A cysteine sits among the strands that form this binding site, on a SnoaL-like domain-containing protein from Gammaproteobacteria. It shares the surface with aromatic rings, isoleucines, a methionine and several polar or charged side chains. The binder is a 66-residue miniprotein that lays two helices across this face.

Target sequence: MAFTEQEKLTIEIIDKQLDAYNNRDIEAFAATYHDDVEIHAFPGGLQYQGKDELIKRYGAKFSSLVYLNATSLNRIVNGSYLIDKERACSASETPENIETDVVVIASYQVEDGLIKRVCFMRD

Starting binder: SAEEQANFEFLLELAQVLRRSLDEAGGDDEKKRTARSMLRIAARAFDALGFGRNPENRRRFLAVFQ

Backbone model:
């Protein structure tokens, strides 16, 4: 099925965010988010809110790594929601020595062309 | 609390999107499997966060699975 125009915009911003993440580009990454972005975990609930805190946390993460890659394994897009099953790999010493290799479910809600809410879920 | 209710409302909305996507998947077996897995995770989060203590919220959440 063809995606709606809204869904195309949802896909575009999430793909831009993933590209920034995979390049550890904090400026490009933060630019895809609302100032008031909410980061949730289920279970756990709301973890933090606001772009300042997002930049602090992801900036530290990006600075600590020499390799970072998140790949969408499966994706559901419905209106302003995009829900990815993502495999994320990272290394802090050498790119060949993967230290973290996890699968998470990441849900994103887009509002006004920017990511407003994210929820991370684990099976 | 107001925060707890907002967290529930977000979880409910996610579950509703997943249910709708499951219903609309047609013959796409991978999409169905993914949506079901995510719904199961949402249900576990509902329980773990204690949202079922509110009877109306419990009713609204369980309706997703009808």
């Amino acid at each position: 099925m063809a995606f709606t125009e809204q869904e195309k915009l949802t896909i575009e911003i999430i793909d831009k965010q993933l590209d920034a993440y995979n390049n550890r580009d904090i400026e490009a990454f933060a630019a895809t988010y609302h100032d008031d972005v909410e980061i949730h975990a289920f279970p756990g609930g709301l973890q933090y809110q606001g772009k300042d805190e997002l930049i602090k946390r992801y900036g530290a993460k990006f600075s600590s790594l020499v390799y970072l890659n998140a790949t969408s394994l499966n994706r559901i897009v419905n209106g302003s929601y995009l829900i990815d099953k993502e495999r994320a790999c990272s290394a802090s010493e050498t790119p060949e020595n993967i230290e973290t290799d996890v699968v998470v479910i990441a849900s994103y809600q887009v509002e006004d062309g920017l990511i407003k809410r994210v929820c991370f879920m684990r099976d | 609390s107001a925060e707890e209710q907002a967290n529930f409302e977000f979880l409910l909305e996610l579950a509703q999107v997943l249910r709708r996507s499951l219903d609309e998947a047609g013959g796409d077996d991978e999409k169905k499997r993914t949506a079901r897995s995510m719904l199961r995770i949402a249900a576990r989060a509902f329980d773990a966060l204690g949202f079922g203590r509110n009877p109306e919220n419990r009713r609204r959440f369980l309706a997703v699975f009808q």

All structures and binding outcomes here are computer predictions based on a modelled interface, and none has been measured.

At the start, the binder's first helix lies along target residues including His40, Phe42, Tyr81, Ser107 and Cys119. Its second helix runs from the target's Asn74 and Ile76 past Ile105 and Asp123 to the loop following Phe42. Each round mutates the parent sequence, meaning the best binder so far, and is judged against it.

Round 1 makes V17I in the first helix, where the valine rests against the target's Asn78 and Tyr81. Predicted binding is reduced, and the valine stays. The variant cannot be placed reliably on the target, so crowding by the extra carbon is only a possible explanation.

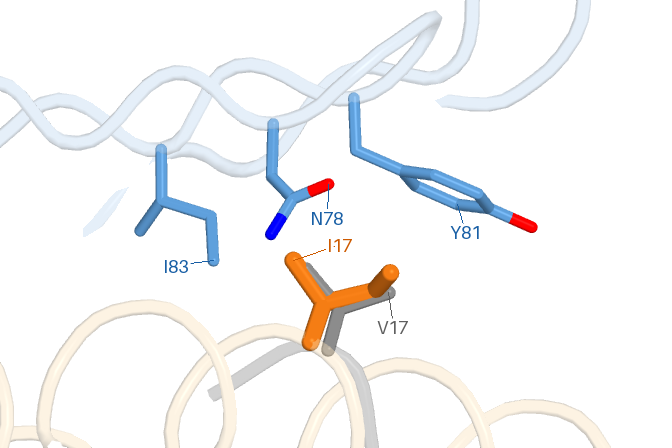
V17I beside target Asn78, Tyr81 and Ile83, with the old side chain in gray, the new one in orange and target residues in blue. Dashes in these pictures mark polar contacts in a single prediction; the text goes by what most predictions agree on, which may be fewer bonds.

Round 2 tries L14I, also in the first helix, at a leucine that contacts the target's Phe42 and Ser107. Predicted binding is greatly improved, and this variant becomes the parent sequence. The isoleucine keeps Ser107 and exchanges Phe42 for the target's Cys119. Binder Phe10 trades target Phe42 for Val118, while binder Asn7 reaches target Gly45 and hydrogen bonds to the backbone of Leu46. Moving the side chain's branch nearer the backbone, at no change in volume, may let the whole helix seat better.

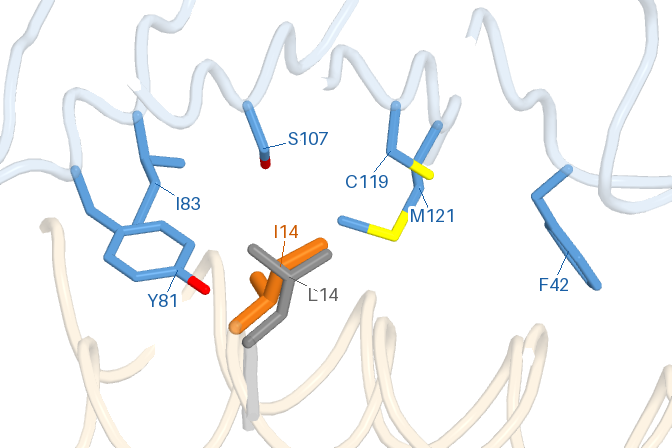
L14I among target Phe42, Ser107, Cys119 and Met121.

Round 3 combines F10S and I41N. Binder Phe10 lies against the target's His40, Arg117, Val118 and Cys119, and binder Ile41, in the second helix, meets its Ile105, Met121 and Asp123. The pair sharply reduces predicted binding and is dropped. No dependable complex emerges. Replacing a hydrophobic side chain with a polar one on each helix probably removes useful packing, though the cost cannot be divided between them.

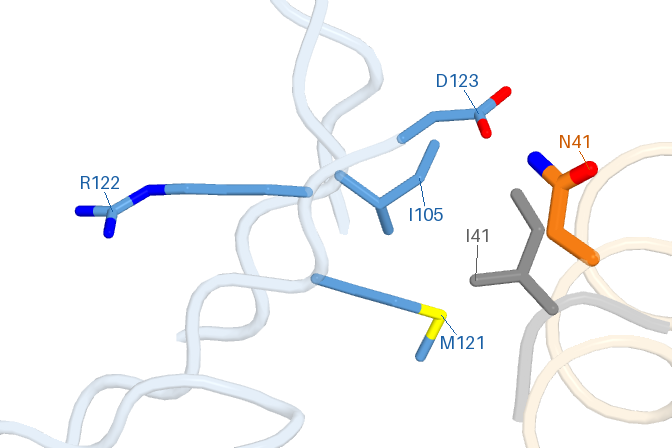
I41N near target Ile105, Met121, Arg122 and Asp123.

In round 4, I14H comes with E24T. The isoleucine sits on the target's Ser107 and Cys119, and the glutamate, farther along the first helix, hydrogen bonds to its Asn78. Predicted binding is much reduced, so neither is kept. The binder's placement becomes uncertain. A polar ring may fit poorly where isoleucine sits, and threonine may be too short to reach Asn78, but either could be responsible.

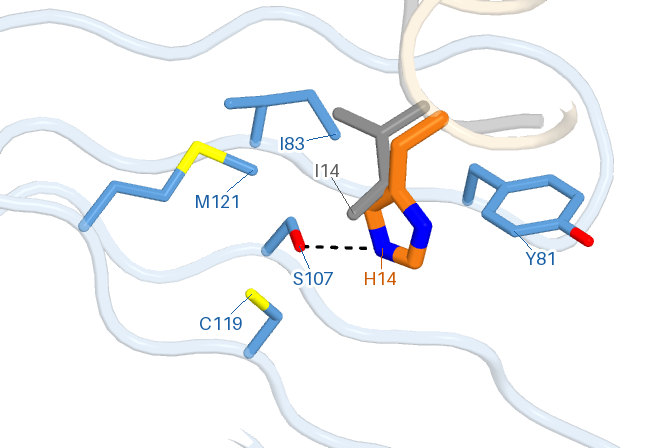
I14H with target Tyr81, Ile83, Ser107 and Cys119.

Round 5 applies I14V alone to that same contact with target Ser107 and Cys119. The result is a large reduction in predicted binding, and isoleucine remains. Valine still touches Ser107 but no longer reaches Cys119. Since both side chains branch next to the backbone, branching alone seems insufficient, and isoleucine's additional carbon appears to matter.

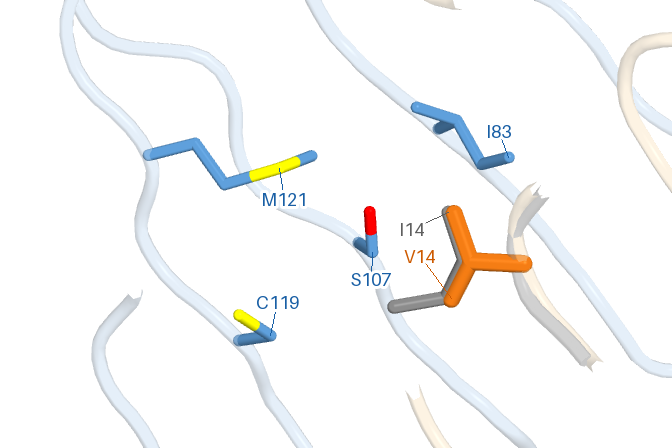
I14V facing target Ile83, Ser107, Cys119 and Met121.

Round 6 introduces E3W near the start of the first helix, where the glutamate only grazes the target's loop residue Leu46. Predicted binding is improved, and the mutation joins the parent sequence. Tryptophan settles against Leu46, plausibly because its broad ring suits a leucine better than a carboxylate does. Binder Asn7 also gains a hydrogen bond to target His40, and binder Phe10 and Glu13 pick up target Gln109 and Tyr81, respectively.

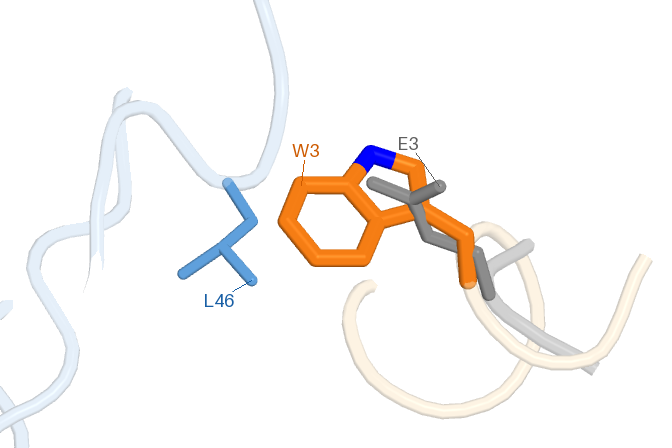
E3W next to target Leu46.

Round 7 moves to the second helix with T34M, replacing a threonine that leans on the target's Ile76. This strongly reduces predicted binding and is set aside. Methionine spreads across target Asn74, Arg75 and Ile76, but binder Leu18 loses its own contact with Ile76. The longer side chain may gain its reach by disturbing how the two helices share that residue.

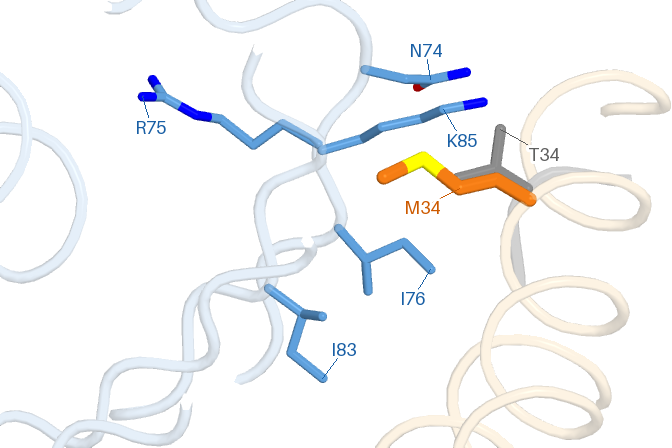
T34M alongside target Asn74, Arg75 and Ile76.

The neighboring alanine, which has only marginal contact with target Ile76, is changed by A35I in round 8. Predicted binding is greatly reduced, leaving the parent sequence as it is. The new isoleucine and binder Lys31 both engage Ile76, yet in the first helix Leu18, Glu13 and Phe10 lose their packing with target Ile76, Tyr81 and Gln109, respectively. This much bulk may lever the first helix away from the strands.

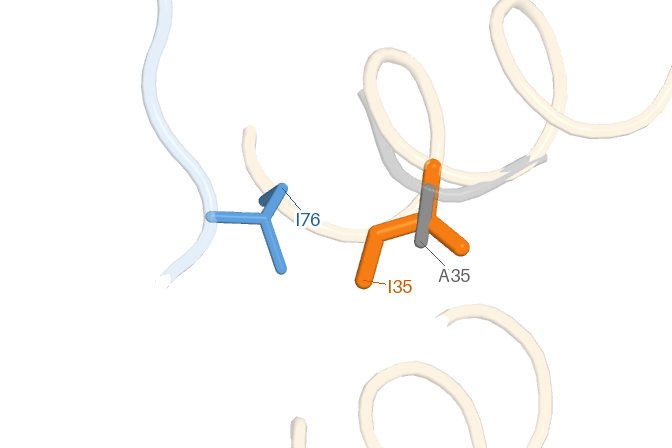
A35I beside target Ile76.

Round 9 tests K31I, at a second-helix lysine that just brushes the target's Ile76. Predicted binding is essentially unchanged, and lysine is retained. Isoleucine makes equally little contact, so its hydrophobic surface apparently finds little to cover.

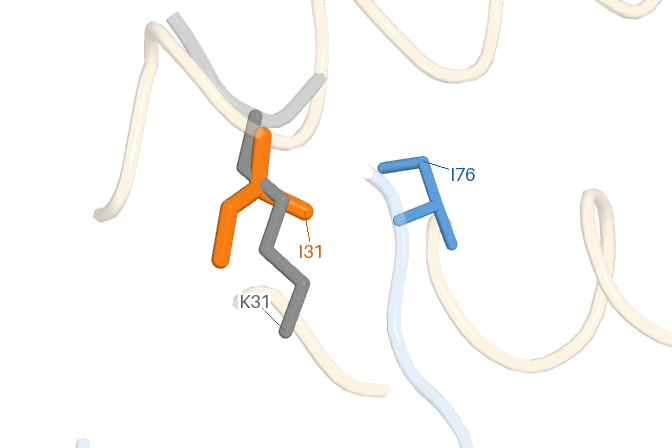
K31I and target Ile76.

In round 10, L49S replaces a leucine at the end of the second helix that touches the target's Phe42 and Pro43. The mutation improves predicted binding and is carried forward. Serine keeps only Pro43. Binder Ala45 and Ala48 gain target Met121 and Pro43, respectively, while binder Phe10, Met38 and Ile41 give up target Gln109, Ile105 and Met121. A smaller residue may let the helix end settle differently, but these mixed changes do not clearly explain the gain.

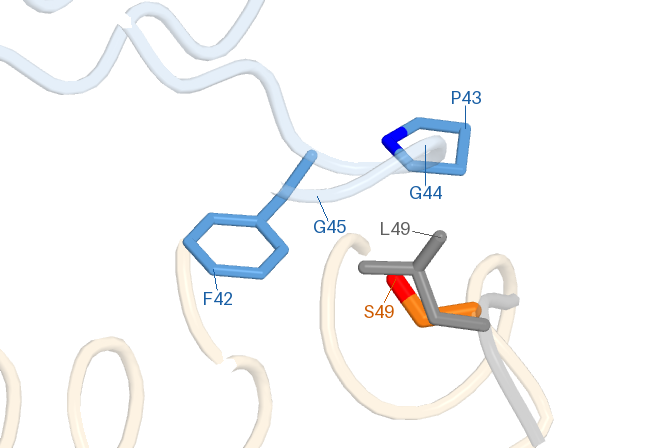
L49S by target Phe42, Pro43, Gly44 and Gly45.

Round 11 pairs T34N with M38H in the second helix. The threonine now contacts target Asn74 and Ile76, and the methionine stretches over target Ile76, Ile83, Asp84 and Lys85. With both mutations, predicted binding is reduced, and the parent sequence stands. Asparagine keeps only Asn74, while histidine hydrogen bonds to Asn74 and touches target Ile83 and Ile105. Binder Leu11, Ile14 and Ile41 all gain target Met121. Losing Ile76 at both mutated positions may outweigh these additions, although neither mutation is tested alone.

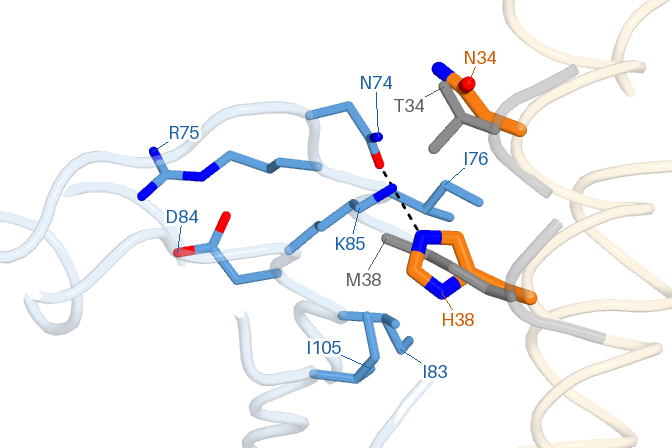
T34N and M38H over target Asn74, Ile76, Ile83 and Ile105.

Round 12 brings together E13L and A48W. Binder Glu13 lies against target Tyr81, hydrogen bonds to it and forms a salt bridge with target Arg117, while binder Ala48 touches target Pro43. Predicted binding comes out about the same, and neither is adopted. Leucine retains the packing with Tyr81 without the polar bonds, tryptophan hardly meets Pro43, and binder Ala45 loses target Phe42. The salt bridge may be dispensable, unless the two mutations offset each other.

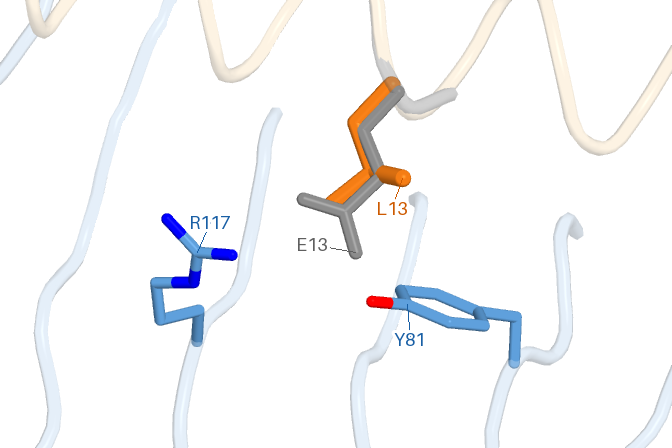
E13L with target Tyr81 and Arg117.

Round 13 makes A35T, at the alanine on the fringe of target Ile76. There is no appreciable change in predicted binding, so alanine stays. Threonine likewise skims Ile76, while binder Lys31 gains contact with it and binder Met38 loses target Lys85. The position seems to accept a modest increase in size, though not the bulk of isoleucine.

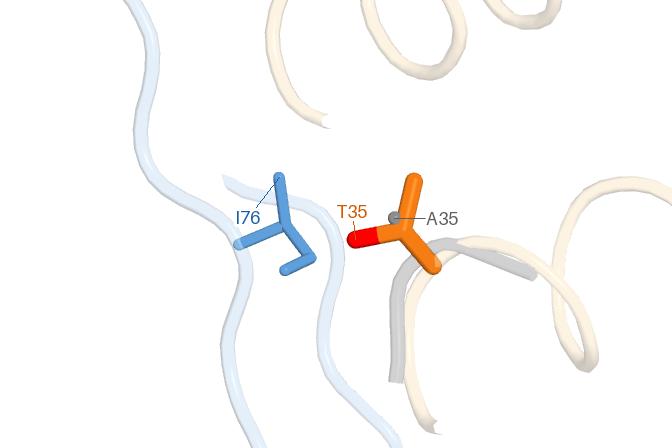
A35T near target Ile76.

In round 14, M38K replaces the methionine spanning the target's Ile76, Ile83, Asp84 and Lys85. Predicted binding is severely reduced, and methionine is kept. The model offers no trustworthy arrangement of the complex. Lysine is similarly long and flexible, so the likely difficulty is its charge, which would sit beside the target's isoleucines and near its Lys85.

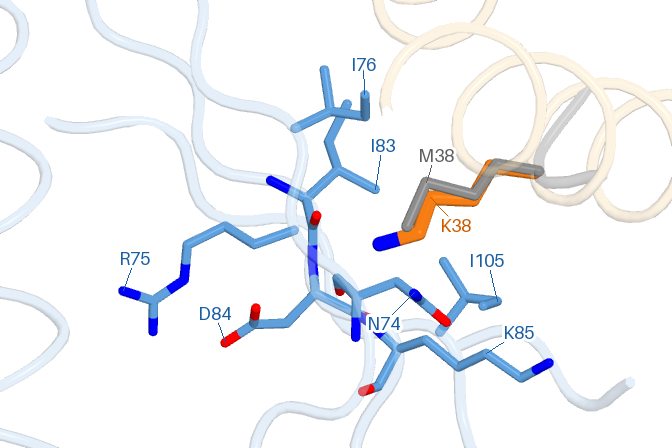
M38K, with the variant overlaid on the parent's pose, among target Ile76, Ile83, Asp84 and Lys85.

Round 15 tries L18Y, at a first-helix leucine nestled against target Ile76 and Ile83. A large reduction in predicted binding follows, and the mutation is discarded. Tyrosine keeps Ile83 and hydrogen bonds to target Ser107, but leaves Ile76. Binder Met38 also loses target Asp84, while binder Ile41 gains target Met121. The new hydrogen bond apparently cannot compensate for forcing a larger, more polar ring into an aliphatic patch.

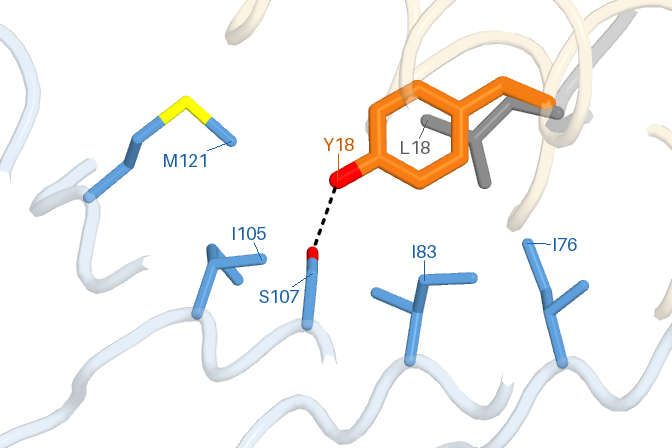
L18Y amid target Ile76, Ile83, Ile105 and Ser107.

Round 16 uses R20S to shorten a first-helix arginine in glancing contact with target Asn78. Predicted binding holds roughly level, and the parent sequence keeps arginine. Serine is just as peripheral. Binder Phe10 gains target Tyr81, binder Glu24 loses its hydrogen bond to Asn78, and binder Ala45 loses target Phe42. The arginine itself probably contributes little.

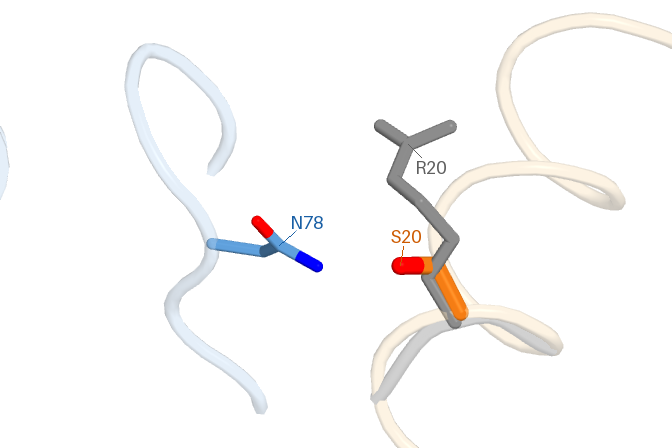
R20S beside target Asn78.

Round 17 combines I41V and A45I, a turn apart on the second helix. The isoleucine contacts target Ile105 and Asp123, and the alanine contacts target Phe42 and Met121. Together they improve predicted binding, and both enter the parent sequence. Each position keeps its partners, while binder Met38 regains Ile105 and binder Ala48 loses target Pro43. Shifting bulk along the helix may fill the space by Phe42 and Met121 more closely, but the credit belongs to the pair.

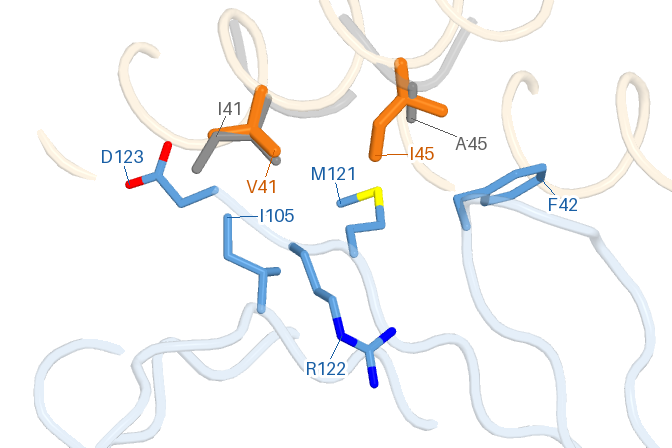
I41V and A45I against target Phe42, Ile105, Met121 and Asp123.

In round 18, F10Y adds a hydroxyl to the ring resting on target His40, Arg117 and Cys119. Predicted binding is effectively unchanged, and phenylalanine stays. Tyrosine keeps the same partners, although binder Asn7 loses target Gly45 and its hydrogen bond to the Leu46 backbone. The shared aromatic ring seems to do the work.

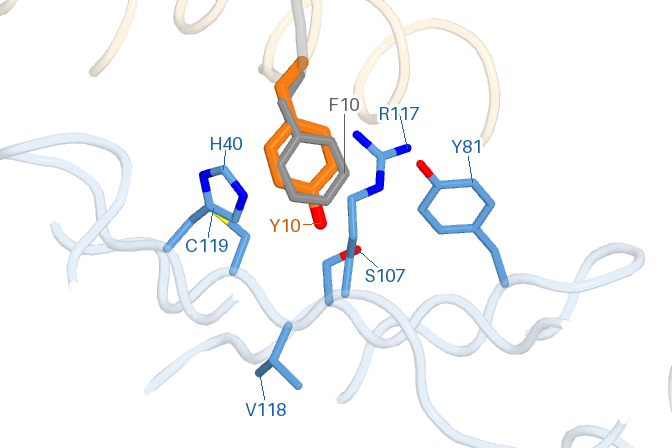
F10Y among target His40, Arg117, Val118 and Cys119.

The best design overall is the one from round 17, carrying E3W, L14I, I41V, A45I and L49S. Its predicted binding is greatly improved over the start, and its interface is modelled with confidence.

Final binder: SAWEQANFEFLLEIAQVLRRSLDEAGGDDEKKRTARSMLRVAARIFDASGFGRNPENRRRFLAVFQ

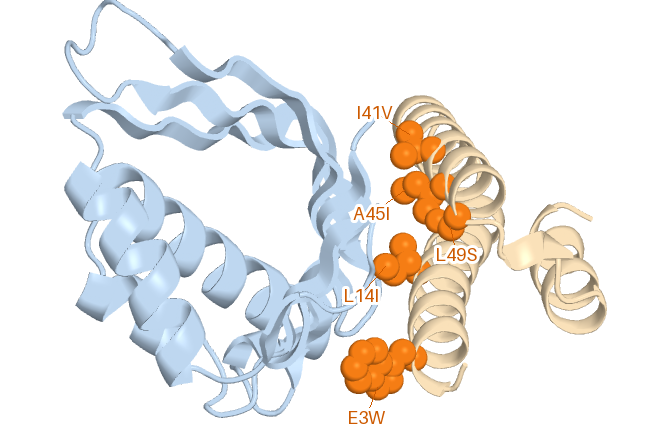
The whole final complex, with the target in pale blue, the binder in pale orange and side chains that differ from the start as orange spheres.

Against this target, the predictions favor closely sized hydrophobic side chains along both helices. The clearest preference is at binder position 14, where isoleucine meets target Ser107 and Cys119 and ranks far above leucine or valine. Elsewhere on the first helix, they favor phenylalanine or tyrosine at 10 against target His40, Arg117 and Cys119, valine at 17 by target Tyr81, and leucine at 18 on target Ile76 and Ile83. Tryptophan at 3 helps, although its contact with target Leu46 is not among the main ones in the final model.

On the second helix, the favored residues are threonine at 34, alanine or threonine at 35, methionine at 38 across the target's isoleucines, and valine at 41 together with isoleucine at 45, which covers target Phe42 and Met121. Serine is preferred to leucine at 49. Polar bonds border this core, from binder Asn7 to the target's loop backbone, binder Ser21 and Glu24 to target Asn78, and binder Arg44 to target Asp123, though none of these binder residues is mutated alone. Binder positions 20 and 31 tolerate the mutations tried, as do 13 and 48 when changed together.

The predictions disfavor a positive charge at binder position 38, small polar residues at 10 and 41 together, and bulky replacements at 18, 34 or 35. Around target Ile76 in particular, a larger side chain can make new contacts while costing existing ones, and the models favor leaving binder Leu18 room to rest there.